Engineer: The target is a helix-turn-helix domain-containing protein from Microvirga, possibly just one domain of it: MQIASSGGRRLRHAALAGRKLALETGRTVTRKELSAAARDAGKALDLRPAQRAVLSELVACWGEQEWERLLVWPSNDYFMTRTGLTERAIRRILRQLVDLQLVTPKDSPNGKRFAVKDLAGQVVDAFGFDLTPVYARRGDWAVMLLEQKQLREV

The starting binder is a nanobody: QVQLVESGGGLVQAGASLRLSCAASGSLAGLSVYAMGWYRQAPGKQRELVAAIASSSGYTNYADSVKGRFTISRDRAKNMVYLQMNSLKPEDTAVYYCNFPYYYRGNPGSSWGQGTQVTVSS

Predicted starting complex, target first:
Amino acid sequence: MQIASSGGRRLRHAALAGRKLALETGRTVTRKELSAAARDAGKALDLRPAQRAVLSELVACWGEQEWERLLVWPSNDYFMTRTGLTERAIRRILRQLVDLQLVTPKDSPNGKRFAVKDLAGQVVDAFGFDLTPVYARRGDWAVMLLEQKQLREV
Amino acid sequence: QVQLVESGGGLVQAGASLRLSCAASGSLAGLSVYAMGWYRQAPGKQRELVAAIASSSGYTNYADSVKGRFTISRDRAKNMVYLQMNSLKPEDTAVYYCNFPYYYRGNPGSSWGQGTQVTVSS
């Protein structure tokens, strides 16, 4: 495997590195922390306004419950109502966020997004998006923002 | 409150090496340290970033003036950060500080150490 060649190979390496993104065991993530990570990602990657809007709405769906997983399951209609974007634009942007390794899709067999709850009403699984990558990479955003600050000189 | 303690500084000749360490003390319970960095401040100058590392991924950034000579590393389990400084130059003379941005119960914060002096003579 030739891994030291073109930018396409560099992209494949980035995708492989992303497979190791996971939440720290025994720590509860807050919505404030997740929102900050998403905001920092938007700045670090210079996301376009529509991309930032969709990412922000993904975070807005997430509850501050004591979950070990950062799963959300908003419909495309949810995004359309909140952002004013077309369904086609929403699908494209969600794909772009997945390609940037900001979120991971978890698809159901019929393509619908929903939560699975136990008899006590607790969410035990979901089909939609896992927001773990944008949170787990928060150190990357911080370092990238420091680099950008140095380059601007102001 | 988290306290940072830098160590490993000293007076050395040009071309020598030093290894700086930064240890966190105090209660680490509930802290989420996601990046670590080394900064330096020479007399009469503003504090500048030397190197930074993302805690989880190990992604690094270096000031141009130290690339190839300095290496930042961390021990995630102990919340320690290191700076290996090789081929030291008189221009590297400064007080070196570490900094850890963190979250505590969802609130952002950061901590600075008191610094360690590095002096490189000709």

Where do they meet?

Analyst: On a mostly helical site. In the binder's CDR1 loop, S32 meets target R27 and R138, and Y34 lies against target R138, G139 and A142. CDR2 and framework residue L49 cover the target helix from G139 to Q150, while CDR3 reaches target K32 and E33. Numbering is sequential along each chain, not an antibody scheme. All structures and outcomes here are computed rather than measured, so real binding may differ.

Engineer: Each trial builds on the best design so far, the parent. Is the starting binder improved by S32D with P101H?

Analyst: It appears so; predicted binding improves, and both replacements carry forward. S32 touches target R27 and hydrogen-bonds to R138. D32 forms salt bridges with both arginines and a hydrogen bond to target Y135, despite the like charge of target E33 nearby. In CDR3, P101 has no stable contact, and H101 only grazes target L146. Binder Y59 also gains contact with target D140. Charge pairing is the likeliest explanation, though neither replacement is tested alone.

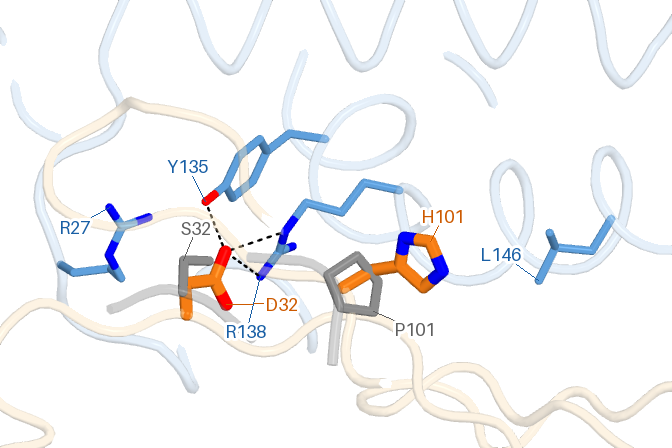
S32D and P101H beside target R27, Y135, R138 and L146, with old side chains gray, new ones orange and target residues blue. Only one of the repeated predictions is pictured each time, with dashes for its possible hydrogen bonds; the text follows the consensus of the predictions, so the two can differ.

Engineer: True or false: Y103F with P108Y would boost affinity.

Analyst: True, predicted affinity goes up, and this becomes the parent. Both sit in CDR3. Y103 touches target E33 and R138, while F103, lacking the hydroxyl, keeps only E33. P108 just brushes target K32, whereas Y108 rests against target E33 and A36. The larger ring plausibly covers more of that helix, but the gain belongs to the pair.

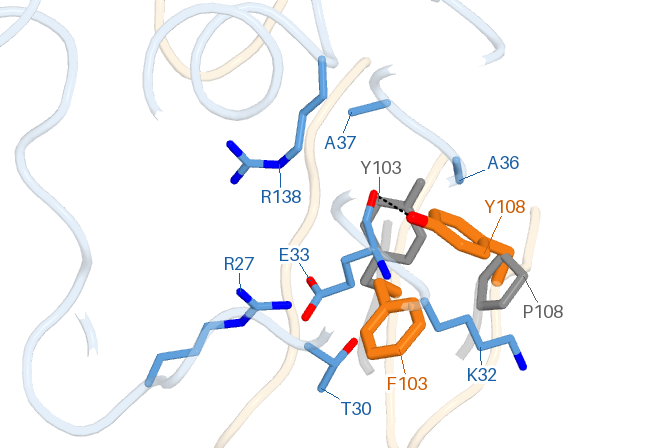
Y103F and P108Y with target K32, E33, A36 and R138.

Engineer: In which direction do A35P and S56K push binding?

Analyst: Steeply downward in the prediction, so the parent stays. A35 in CDR1 lightly touches target G139, A142 and V143, and S56 in CDR2 grazes target A136. The variant cannot be placed reliably, so its contacts are unknown. Proline may distort the backbone, or lysine may be unwelcome near target R138.

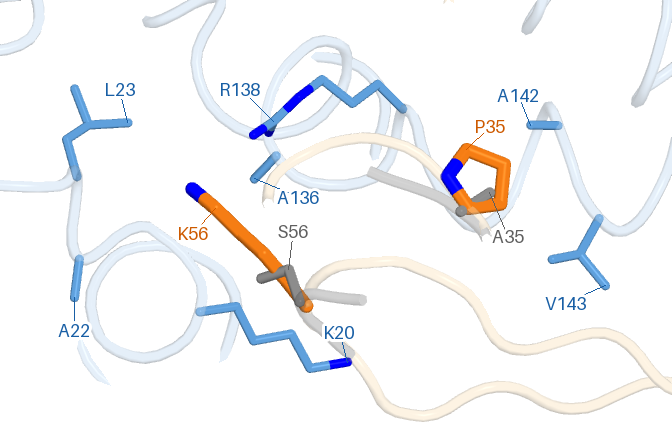
A35P and S56K laid onto the parent's pose, with target A136, R138, A142 and V143.

Engineer: Is the binder improved by D32S with F103Y?

Analyst: It appears not; modelled binding worsens greatly, with no dependable pose. Both replacements restore starting residues. Serine gives up the charge that pairs with target R27 and R138, and tyrosine returns a hydroxyl to the ring beside target E33. Losing the salt bridges probably matters, but the starting design has an interface with both these residues, so contacts do not fully explain the drop.

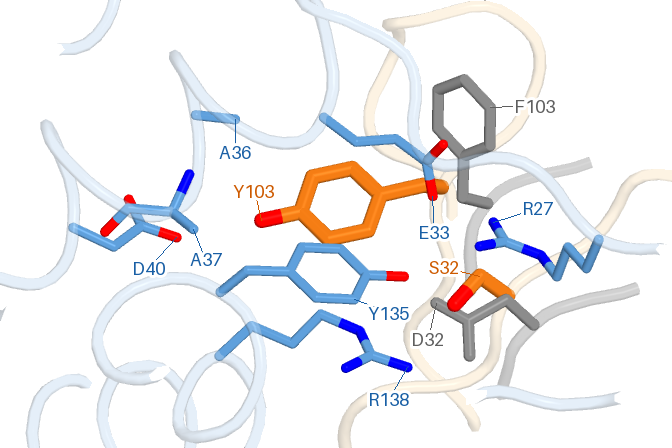
D32S and F103Y on the parent's pose, with target R27, E33, Y135 and R138.

Engineer: True or false: L31I with D32F would raise affinity.

Analyst: False; expected affinity falls sharply, and the binder's placement is uncertain. L31 in CDR1 has no lasting target contact, so any effect of isoleucine may come through loop shape. Phenylalanine at 32 is bulky and neutral, unable to form aspartate's salt bridges with the target arginines.

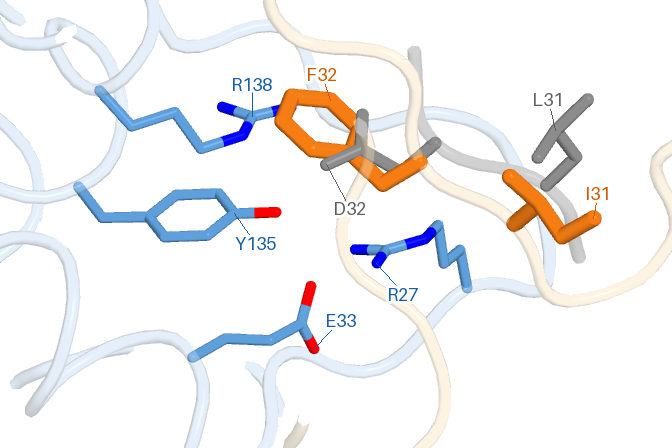
L31I and D32F on the parent's pose, with target R27, E33, Y135 and R138.

Engineer: Which way do A54Q and F103T push binding?

Analyst: Far downward, by the prediction, which settles on no clear pose. A54 in CDR2 sits against target G139 and D140, where glutamine may not fit: a helical glycine lets a small partner approach closely. Threonine also removes the ring that meets target E33. Either could be responsible.

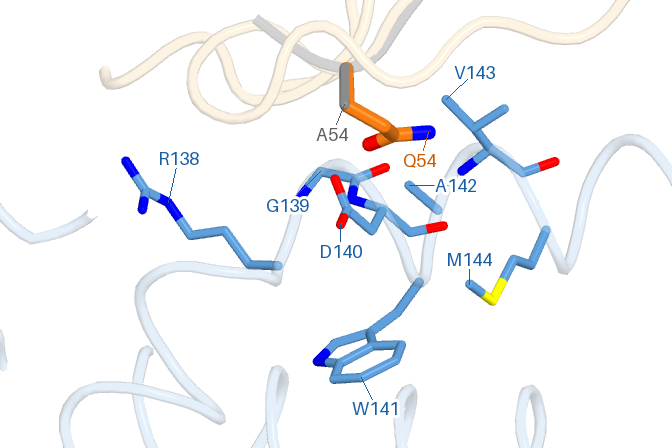
A54Q on the parent's pose, with target G139, D140 and V143.

Engineer: Is the binder improved by S57H with G106Q?

Analyst: It appears not; predicted binding is much worse. In the parent, S57 hydrogen-bonds to target D140, and the backbone of G106 in CDR3 bonds to target K32. The variant has no trustworthy pose. Histidine may be too large to reproduce serine's bond, and glutamine may resist a backbone shape that glycine allows.

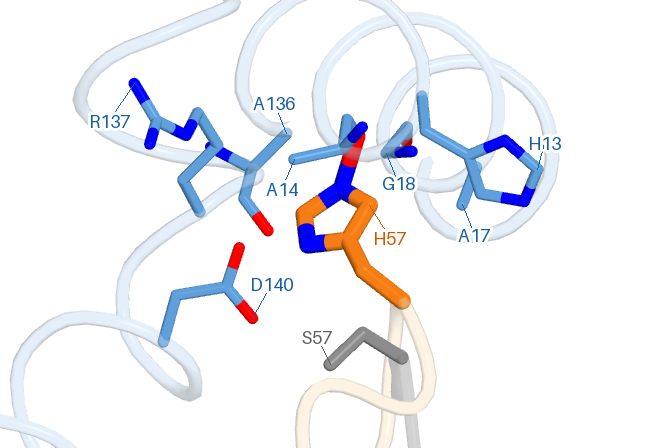
S57H with target residues including A136, R137 and D140.

Engineer: True or false: D32Y with Y34S would boost affinity.

Analyst: False; computed affinity drops a long way, and the binder sits differently. Y32 makes no stable contact, where D32 bridges the target arginines. Y34 lies on target R138, G139 and A142, but S34 hydrogen-bonds to target E147 and, through backbone, to Q150. New hydrogen bonds in another pose need not repay what is lost.

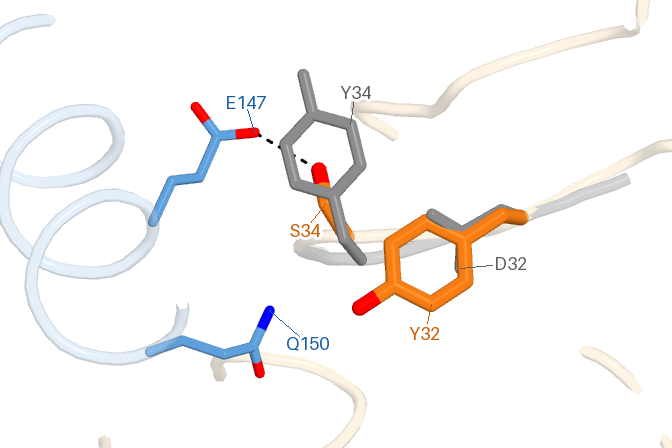
D32Y and Y34S, with the parent laid onto the variant's pose beside target E147 and Q150.

Engineer: In which direction do A35N and Y108M move binding?

Analyst: Strongly downward in the model, leaving no reliable placement. Asparagine puts a larger, polar group where A35 skims target G139, A142 and V143, which offer it no side-chain hydrogen bonds. Methionine swaps the flat ring against target E33 and A36 for a flexible chain. Both may contribute.

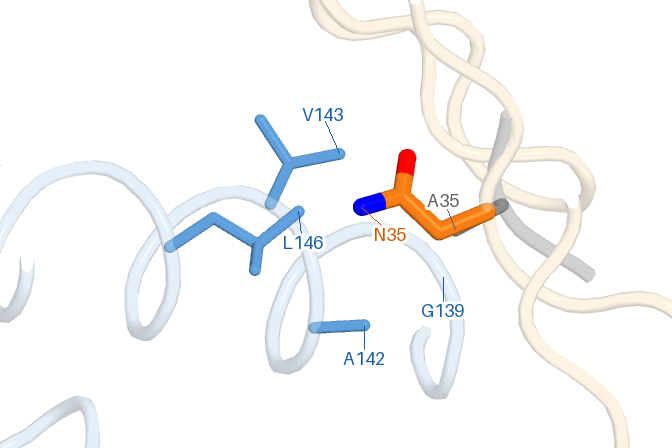
A35N on the parent's pose, with target G139, A142, V143 and L146.

Engineer: Is the binder improved by A35E with Y59A?

Analyst: It appears not; expected binding weakens greatly, and the pose is unresolved. Glutamate would bring a charge to that same nonpolar patch. Alanine at 59 strips CDR2 of the ring covering target D140, V143 and M144. Burying a charge and losing packing are both plausible costs.

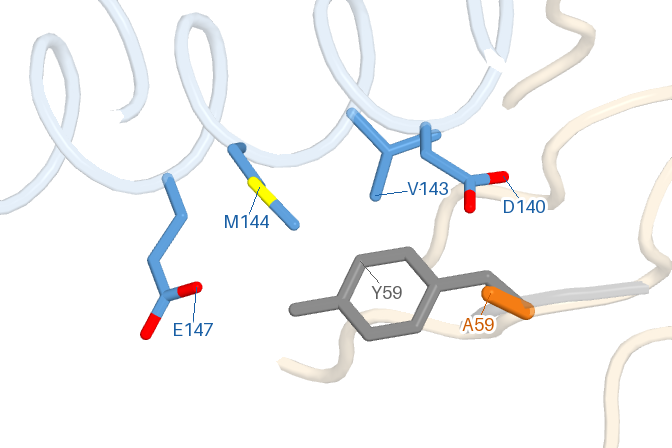
Y59A on the parent's pose, with target D140, V143, M144 and E147.

Engineer: True or false: D32L with Y108D would increase affinity.

Analyst: False; predicted affinity is far lower, with no convincing pose. Leucine resembles aspartate in shape but has no charge for target R27 and R138. Aspartate at 108 removes the ring against target E33 and A36, and may repel E33. Moving an acid between loops preserves net charge but not its local partners.

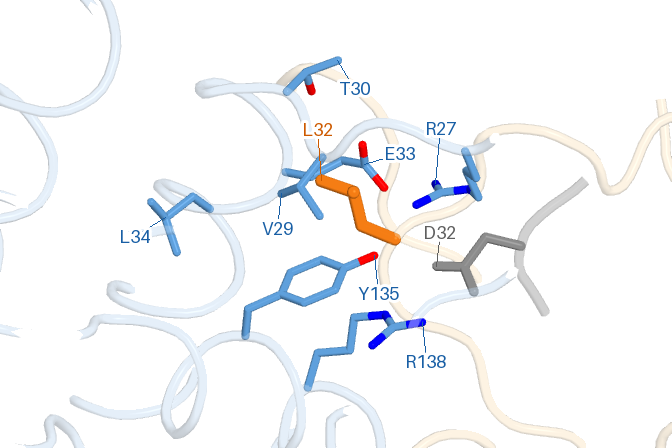
D32L on the parent's pose, with target R27, E33, Y135 and R138.

Engineer: Which way do D32Y and Y59K push binding?

Analyst: Sharply downward, as modelled, and the new contacts cannot be read with confidence. Tyrosine cannot keep D32's salt bridges. Lysine might seem suited to target D140, but Y59 also covers the target's nonpolar V143 and M144, for which a ring is probably better.

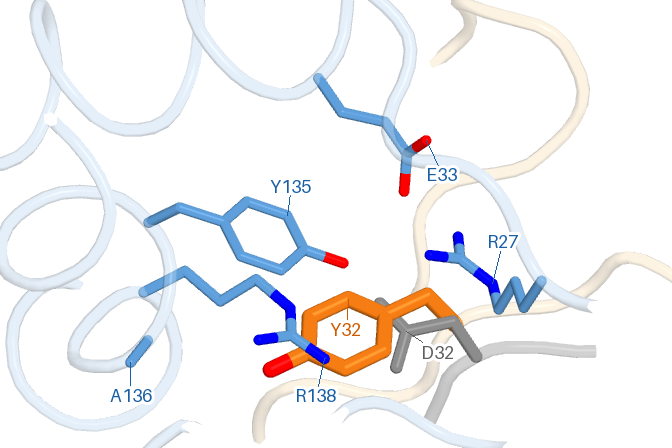
D32Y on the parent's pose, with target R27, E33, Y135 and R138.

Engineer: Is the binder improved by G30S with Y34I?

Analyst: It appears not; predicted binding is about the same, and the parent is kept. In CDR1, G30 grazes target R27, while S30 has no persistent contact. I34 keeps tyrosine's contact with target R138 but loses G139 and A142, and binder A54 loses target D140. This suggests that position 34 can do without an aromatic ring, at least alongside S30.

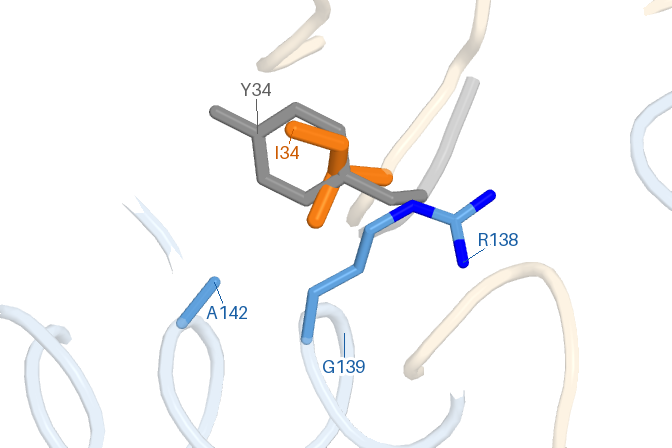
Y34I with target R138, G139 and A142.

Engineer: True or false: I53L with G106P would boost affinity.

Analyst: False; computed affinity falls steeply. Position 53 in CDR2 just brushes target V143 with either side chain. P106 loses glycine's backbone bond to target K32 and makes no stable contact instead, although binder N61 gains a hydrogen bond to target E147. Proline's rigid backbone may reshape CDR3, but an effect of leucine inside the binder cannot be excluded.

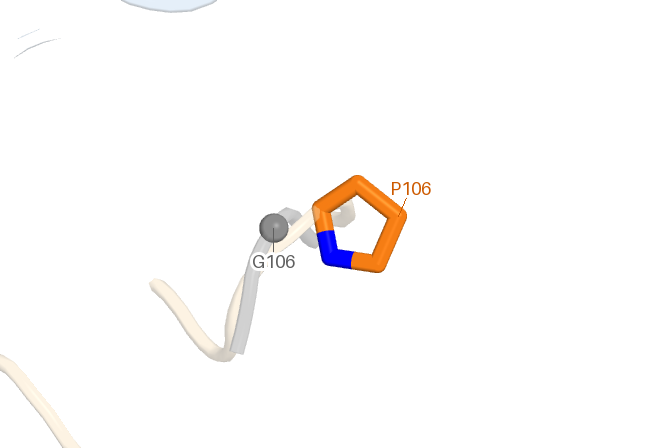
G106P, with no target residue near enough to be drawn.

Engineer: In which direction do Y34H and G106W push binding?

Analyst: Far downward in the prediction, and the pose shifts. Neither new residue holds a contact, so Y34's packing around target R138 and G106's bond to target K32 are both gone. Tryptophan may be too bulky for the turn, and histidine may be too polar to substitute as isoleucine does.

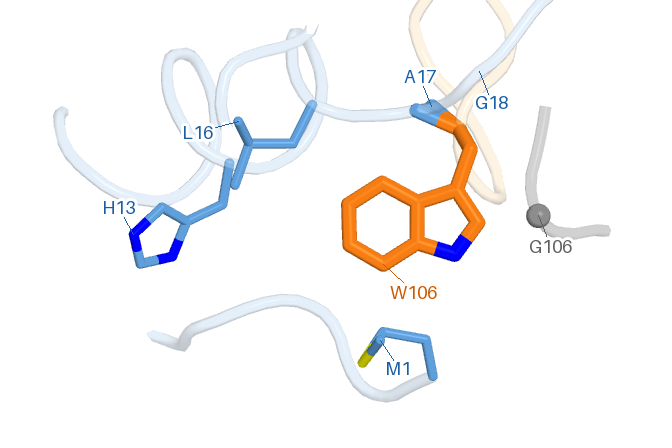
G106W, with the parent laid onto the variant's pose near target M1, H13, L16, A17 and G18.

Engineer: Which design comes out best overall?

Analyst: The one carrying S32D, P101H, Y103F and P108Y. It is predicted to bind far better than the start, with a confidently modelled interface: QVQLVESGGGLVQAGASLRLSCAASGSLAGLDVYAMGWYRQAPGKQRELVAAIASSSGYTNYADSVKGRFTISRDRAKNMVYLQMNSLKPEDTAVYYCNFHYFYRGNYGSSWGQGTQVTVSS

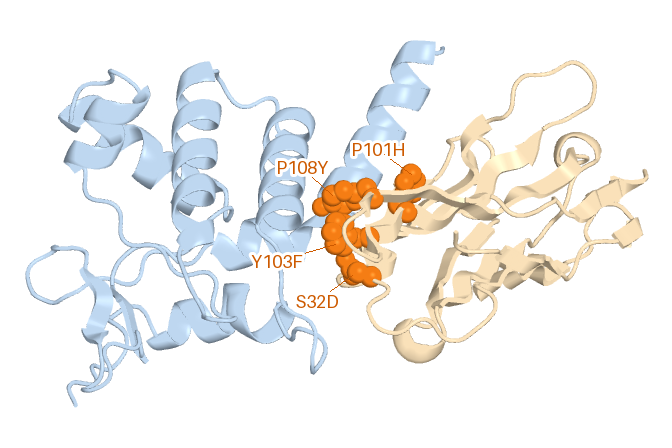
The whole final complex, with the target pale blue, the binder pale orange and the side chains that differ from the start as orange spheres.

Engineer: What does this target want from a binder?

Analyst: The predictions favor aspartate at binder position 32, pairing with target R27 and R138 despite the target's nearby E24 and E33. Position 34 accepts tyrosine or, apparently, isoleucine against R138. Along the target helix from G139 to Q150, they favor the binder's small A52 and A54, a hydrogen-bonding S57 and an aromatic Y59, supported by L49 and N61. In CDR3, they favor rings at 103 and 108 against target E33, with Y108 also reaching target A36, and glycine at 106 for the backbone bond to target K32.

They disfavor variants that neutralize binder position 32, replace A35, A54, S57 or G106, or remove the rings at 59, 103 or 108. Because every replacement comes paired with another, these single-position preferences are inferences, best supported where different variants agree, as at 32, 35 and 106.